# Minibinder design against a nuclear transport factor 2 family protein

The target is a nuclear transport factor 2 family protein from the Burkholderia cepacia complex.

Target sequence: MDSQQQQDIDALVNQPHFTAEQRHKARLIMDVYRYVFLEKGQFDRSIPLFASRYIQHNPSLPDGIAGLRPWAEGEADRGARVKFYKLMVDHDLVFVHACVYRWPGDRGMAVADLFRLENGCVAEHWDVWQDVPERSANANTMF

Starting binder sequence: MDLPAFLEFHRMLKSLMKRLKAAGASDEERNRVHDAAYPAGVTANNPEVMEELRRAFPEVMRLVD

The two are predicted to dock like this:
Amino acid sequence: MDSQQQQDIDALVNQPHFTAEQRHKARLIMDVYRYVFLEKGQFDRSIPLFASRYIQHNPSLPDGIAGLRPWAEGEADRGARVKFYKLMVDHDLVFVHACVYRWPGDRGMAVADLFRLENGCVAEHWDVWQDVPERSANANTMF
Amino acid sequence: MDLPAFLEFHRMLKSLMKRLKAAGASDEERNRVHDAAYPAGVTANNPEVMEELRRAFPEVMRLVD
């Protein structure tokens, strides 16, 4: 993980309005991303961050952490990277808006991830994805 | 989908990606096939996934027929 990505993560975790509890939840989610696929070969460090019953709402993935590992390792193998743009905490929900670059040179996929925490662990996950289009009706990025 | 079926699908997909790369498919072609395979793999067995990929990506998939 390069220094710019670490700076982006630190900014999202240390937002001025976050309480200590919100900052802890934000850090937990960033550690999940870190160990699952930002840092290759670190998946085992993510295991204690998940609840024993992890509910997955992405229709392409099974429930539980056992299915997440081969998917995450496959994403890392093809050189996937993530740039984080927004992180919000509301009680036990953490929302992340990011761009996933699936391979070198990819224009990217805009991703919204939603996590529910339970007893300090990730218990549930939803996402939606959209390809970043080549052209837009406006002058703004999707981020 | 149950975990054993998902692991079998994932092994097939990894093999397909290697074969497409060896056959000269571009990074973009291989990755589009990769991403399209996941929705099909949820409800279909591996032969059915391959048939859907052949229908959706006929030129790319011909490289490994």

All structures here are computer models of the two proteins together, and every binding outcome is a prediction, not a measurement.

## Helix 2 near the target's W103

The E to R mutant at binder position 28 shows essentially unchanged predicted binding. E28 only grazes the target's W103 and R28 holds no lasting contact, so the reversed charge probably has little to act on.

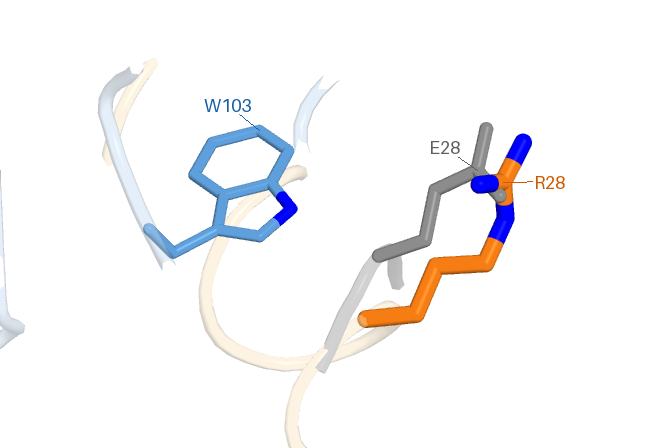
E to R at position 28 near the target's W103, with the old side chain gray, the new one orange and target residues blue. Here and below, any dashes link polar atoms that lie close in one sampled model; the description keeps to bonds found in a majority of the models.

With D to E at position 35, the modelled association is about as strong as in the parent sequence, the best design so far. Both acids form salt bridges with the target's R78 and R102. The longer glutamate also rests on W103 but approaches the negative E75, and these effects may cancel.

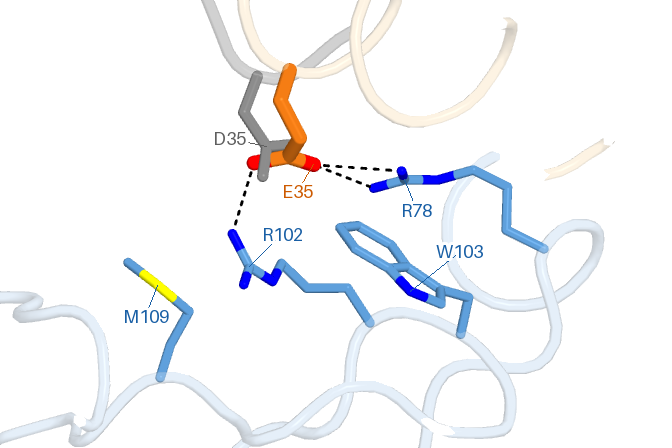
D to E at position 35, with the target's R78, R102, W103 and M109.

## Helix 1 and the target's surface from L61 to P70

If L to F at position 3 is tested, it is expected to fall behind the parent sequence. L3 lies against the target's A66, whereas the mutant cannot be placed reliably. A rigid ring may fit this spot less well than leucine.

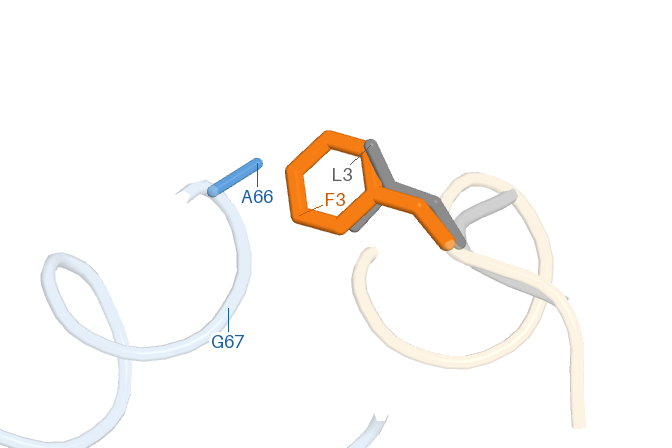
L to F at position 3, with the target's A66 and G67.

The F to K mutant at position 6 shows reduced predicted binding. F6 covers the target's L61, P62 and G67; with lysine, the binder's placement becomes uncertain. A flexible, charged side chain is probably a poor match for this nonpolar patch.

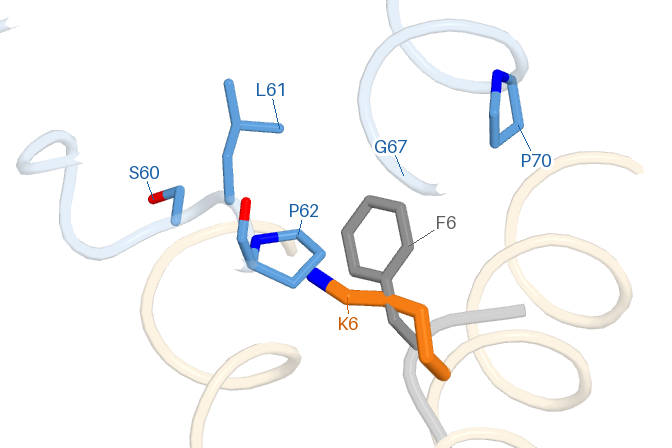
F to K at position 6, laid onto the parent's pose, with the target's S60, L61, P62, G67 and P70.

With H to N at position 10, computed binding roughly equals that of the parent sequence. H10 touches the target's P70 and hydrogen-bonds to its backbone. Asparagine keeps only the packing, suggesting that the hydrogen bond is dispensable.

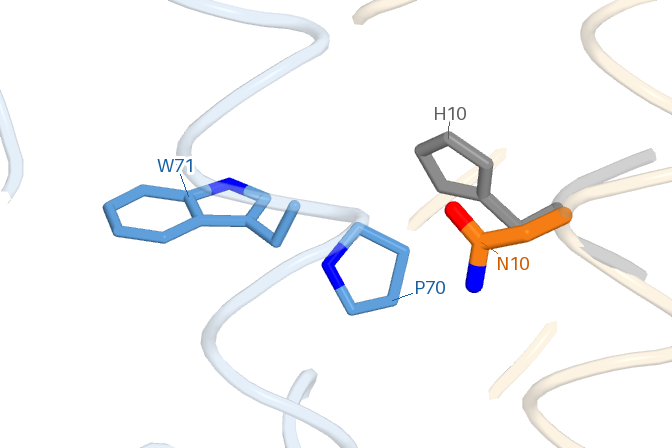
H to N at position 10, with the target's P70 and W71.

L to I at position 7 is expected to come out level with the parent sequence. Leucine's faint contact with the target's P70 disappears. Nearby, the binder's H10 gives up its hydrogen bond to P70 and settles against the target's W71, apparently an even exchange.

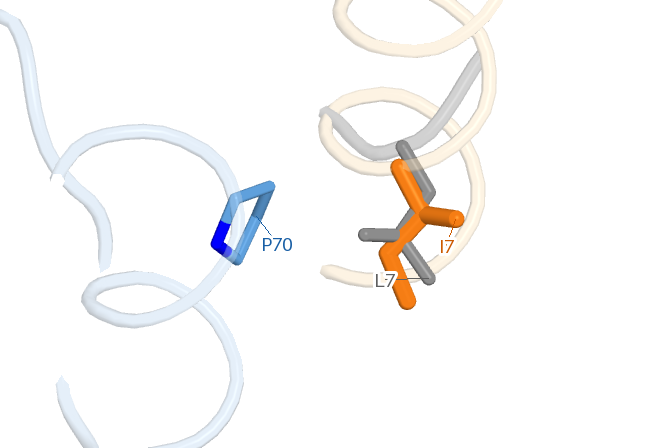
L to I at position 7, with the target's P70.

The H to W mutant at position 10 shows weaker predicted binding. Histidine's contacts with the target's P70 give way to an ill-defined complex. Since the smaller asparagine is tolerated, tryptophan's bulk is the likely problem.

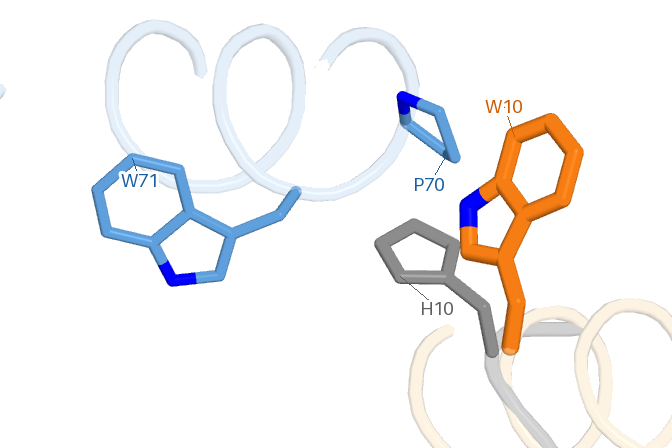
H to W at position 10, laid onto the parent's pose, with the target's P70 and W71.

## Along helix 2

With G to A at position 41, modelled binding is weaker than in the parent sequence. G41 has no persistent contact with the target, yet the mutant finds no dependable binding position. The contacts do not explain this result.

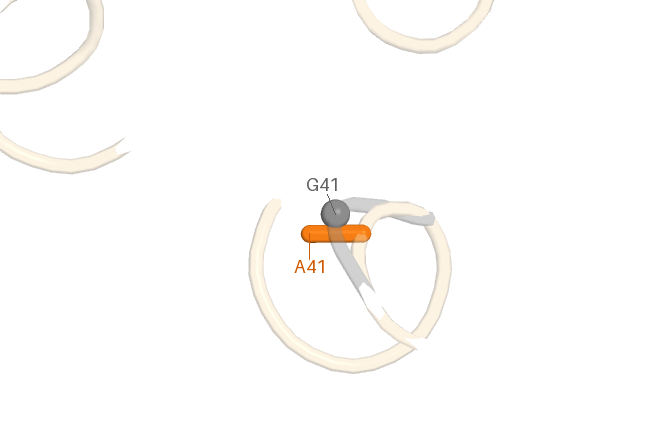
G to A at position 41, laid onto the parent's pose, with no target residue close enough to draw.

N to Q at position 31 is predicted to trail the parent sequence. N31 hydrogen-bonds to the target's R78 and nestles against R78 and W103, while the glutamine mutant docks ambiguously. The amide group is the same, so the extra length may crowd the site.

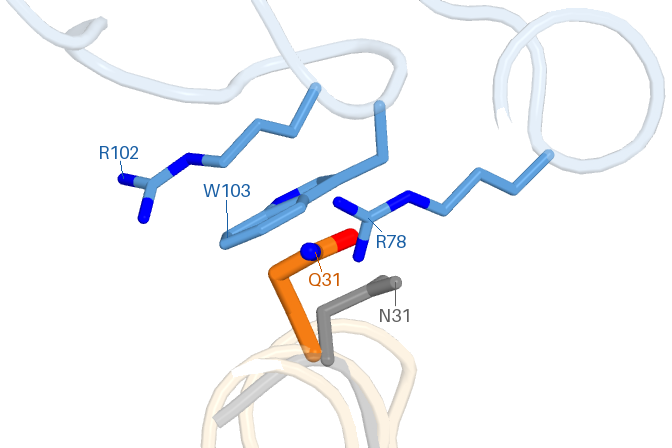
N to Q at position 31, laid onto the parent's pose, with the target's R78, R102 and W103.

The Y to N mutant at position 38 shows poorer predicted binding. Y38 leans on the target's W71, and without it the model offers no trustworthy arrangement. A short amide probably cannot replace the ring's broad surface.

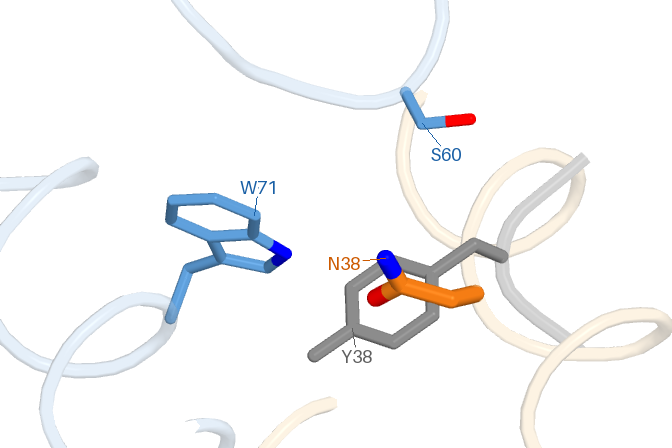
Y to N at position 38, laid onto the parent's pose, with the target's S60 and W71.

With P to R at position 39, predicted binding is far stronger than in the parent sequence. Proline merely brushes the target's S60, while arginine reaches D131 and forms a salt bridge, despite lying near the positive R102. The new charge pair may explain the gain, though removing a proline could also benefit the helix. This mutant becomes the parent sequence.

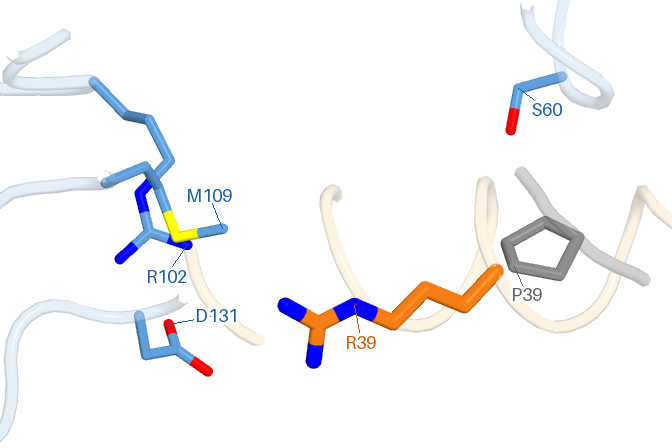
P to R at position 39, with the target's S60, R102, M109 and D131.

N to G at position 31 is expected to come out ahead of this new parent sequence. Here N31 makes a backbone hydrogen bond with the target's R78 and touches W103; glycine scarcely meets either. However, the binder's D27 now contacts the target's P104, E28 contacts W103, and F6 extends to P70. Removing the side chain may let the binder sit closer, which also fits the glutamine result. The parent sequence now carries both R39 and G31.

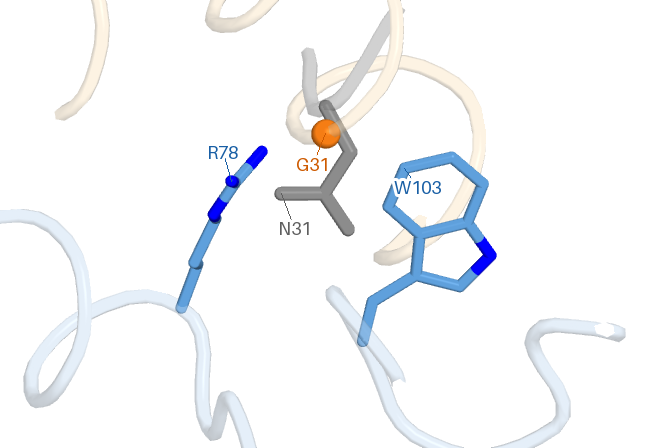
N to G at position 31, with the target's R78 and W103.

## Aromatic and charged positions on both helices

The F to Y mutant at position 6 shows about the same predicted binding as the parent sequence. Both rings cover the target's L61, P62, G67 and P70. Taken with the lysine result, this suggests that the ring supplies the useful surface and the hydroxyl adds little.

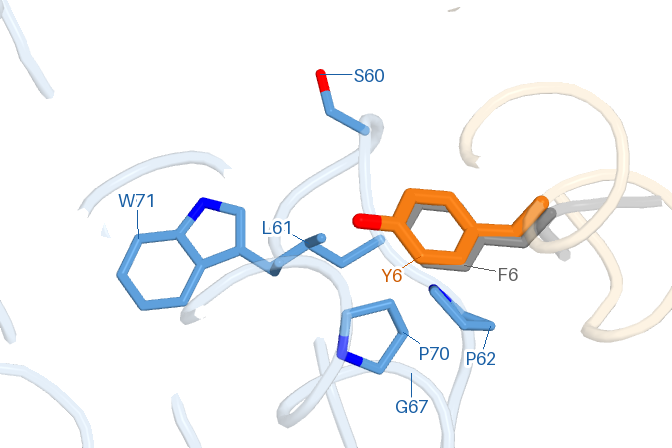
F to Y at position 6, with the target's S60, L61, P62, G67, P70 and W71.

With D to S at position 35, the computed association is about as strong as in the parent sequence. Salt bridges to the target's R78 and R102 are replaced by a hydrogen bond to R78, and the binder's R39 no longer sits near R102. Reduced repulsion may offset the lost attraction, so an acid seems optional here.

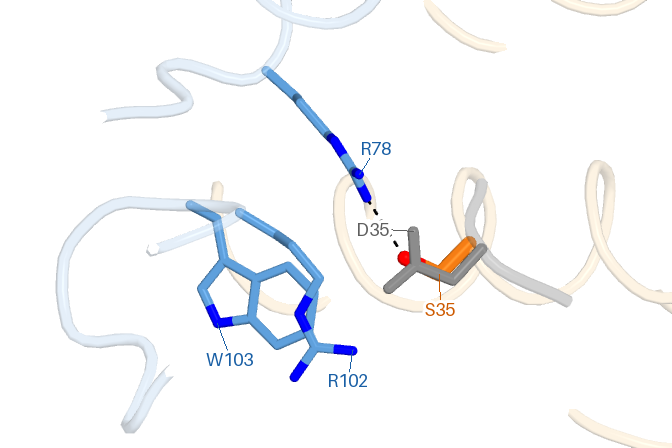
D to S at position 35, with the target's R78, R102 and W103.

Y to N at position 38, now alongside R39 and G31, is predicted to fall behind the parent sequence. Tyrosine rests on the target's S60 and W71, whereas asparagine only skims S60, E75 and R78. The binder's F6 also loses the target's P70, and new contacts from H10 to W71 and D35 to W103 apparently do not compensate. Both backgrounds thus point to the value of the ring.

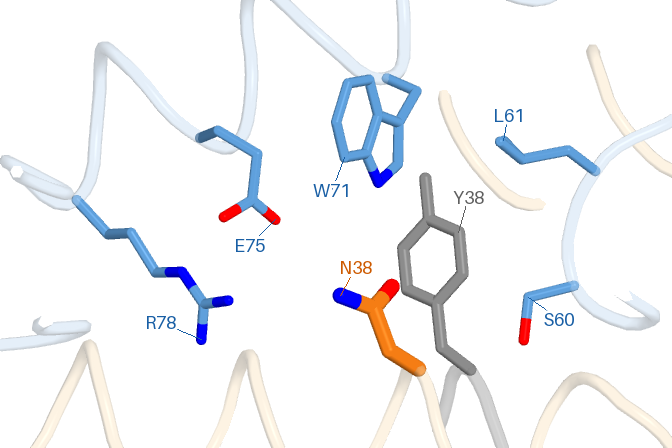
Y to N at position 38, with the target's S60, L61, W71, E75 and R78.

The K to Y mutant at position 14 shows little change in predicted binding. A glancing contact with the target's E73 becomes an equally light one with D77, suggesting a peripheral position. The binder's R39 also ends up away from the target's R102, without evident benefit.

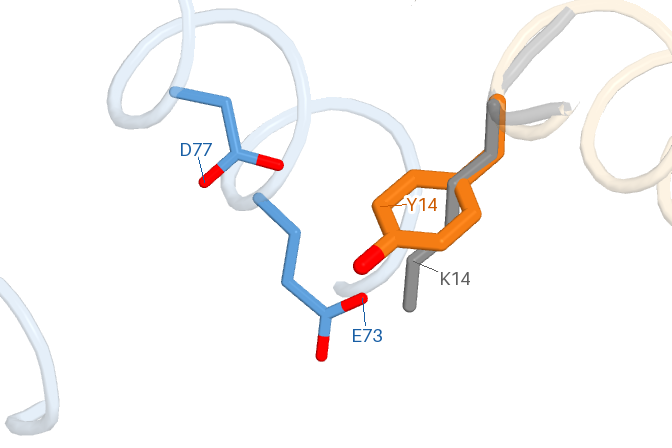
K to Y at position 14, with the target's E73 and D77.

## The interface as a whole

The best design combines P to R at position 39 with N to G at position 31. Its interface is modelled with confidence, and its predicted binding far exceeds that of the starting design.

Final binder sequence: MDLPAFLEFHRMLKSLMKRLKAAGASDEERGRVHDAAYRAGVTANNPEVMEELRRAFPEVMRLVD

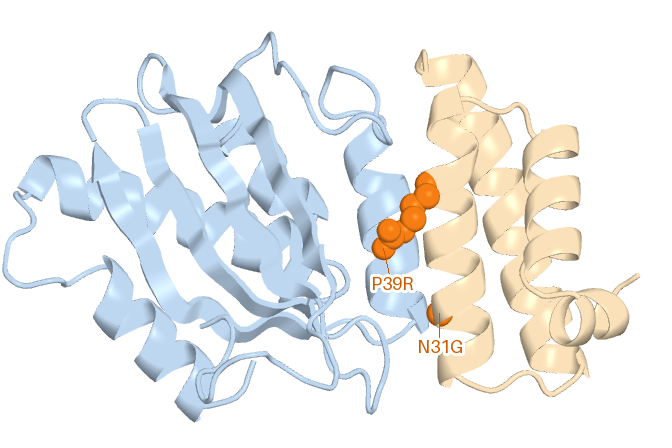
The final complex, with the target pale blue, the binder pale orange and side chains that differ from the start as orange spheres.

On helix 1, the predictions favor leucine at position 3 against the target's P62 and A66, phenylalanine or tyrosine at 6 over L61, P62, G67 and P70, and histidine or asparagine at 10 beside P70.

On helix 2, they favor tyrosine at 38 against the target's S60 and W71, glycine at 31 facing R78 and W103, and arginine at 39. The salt bridge from that arginine to the target's D131 is not seen in the final model, so the reason for its advantage remains uncertain. Position 35 accepts an acid or serine near the target's R78. The binder's H34 and V42 also contact the target but are untested.

The predictions disfavor greater bulk at binder positions 3, 10, 31 and 41, and replacing the rings with lysine at 6 or asparagine at 38.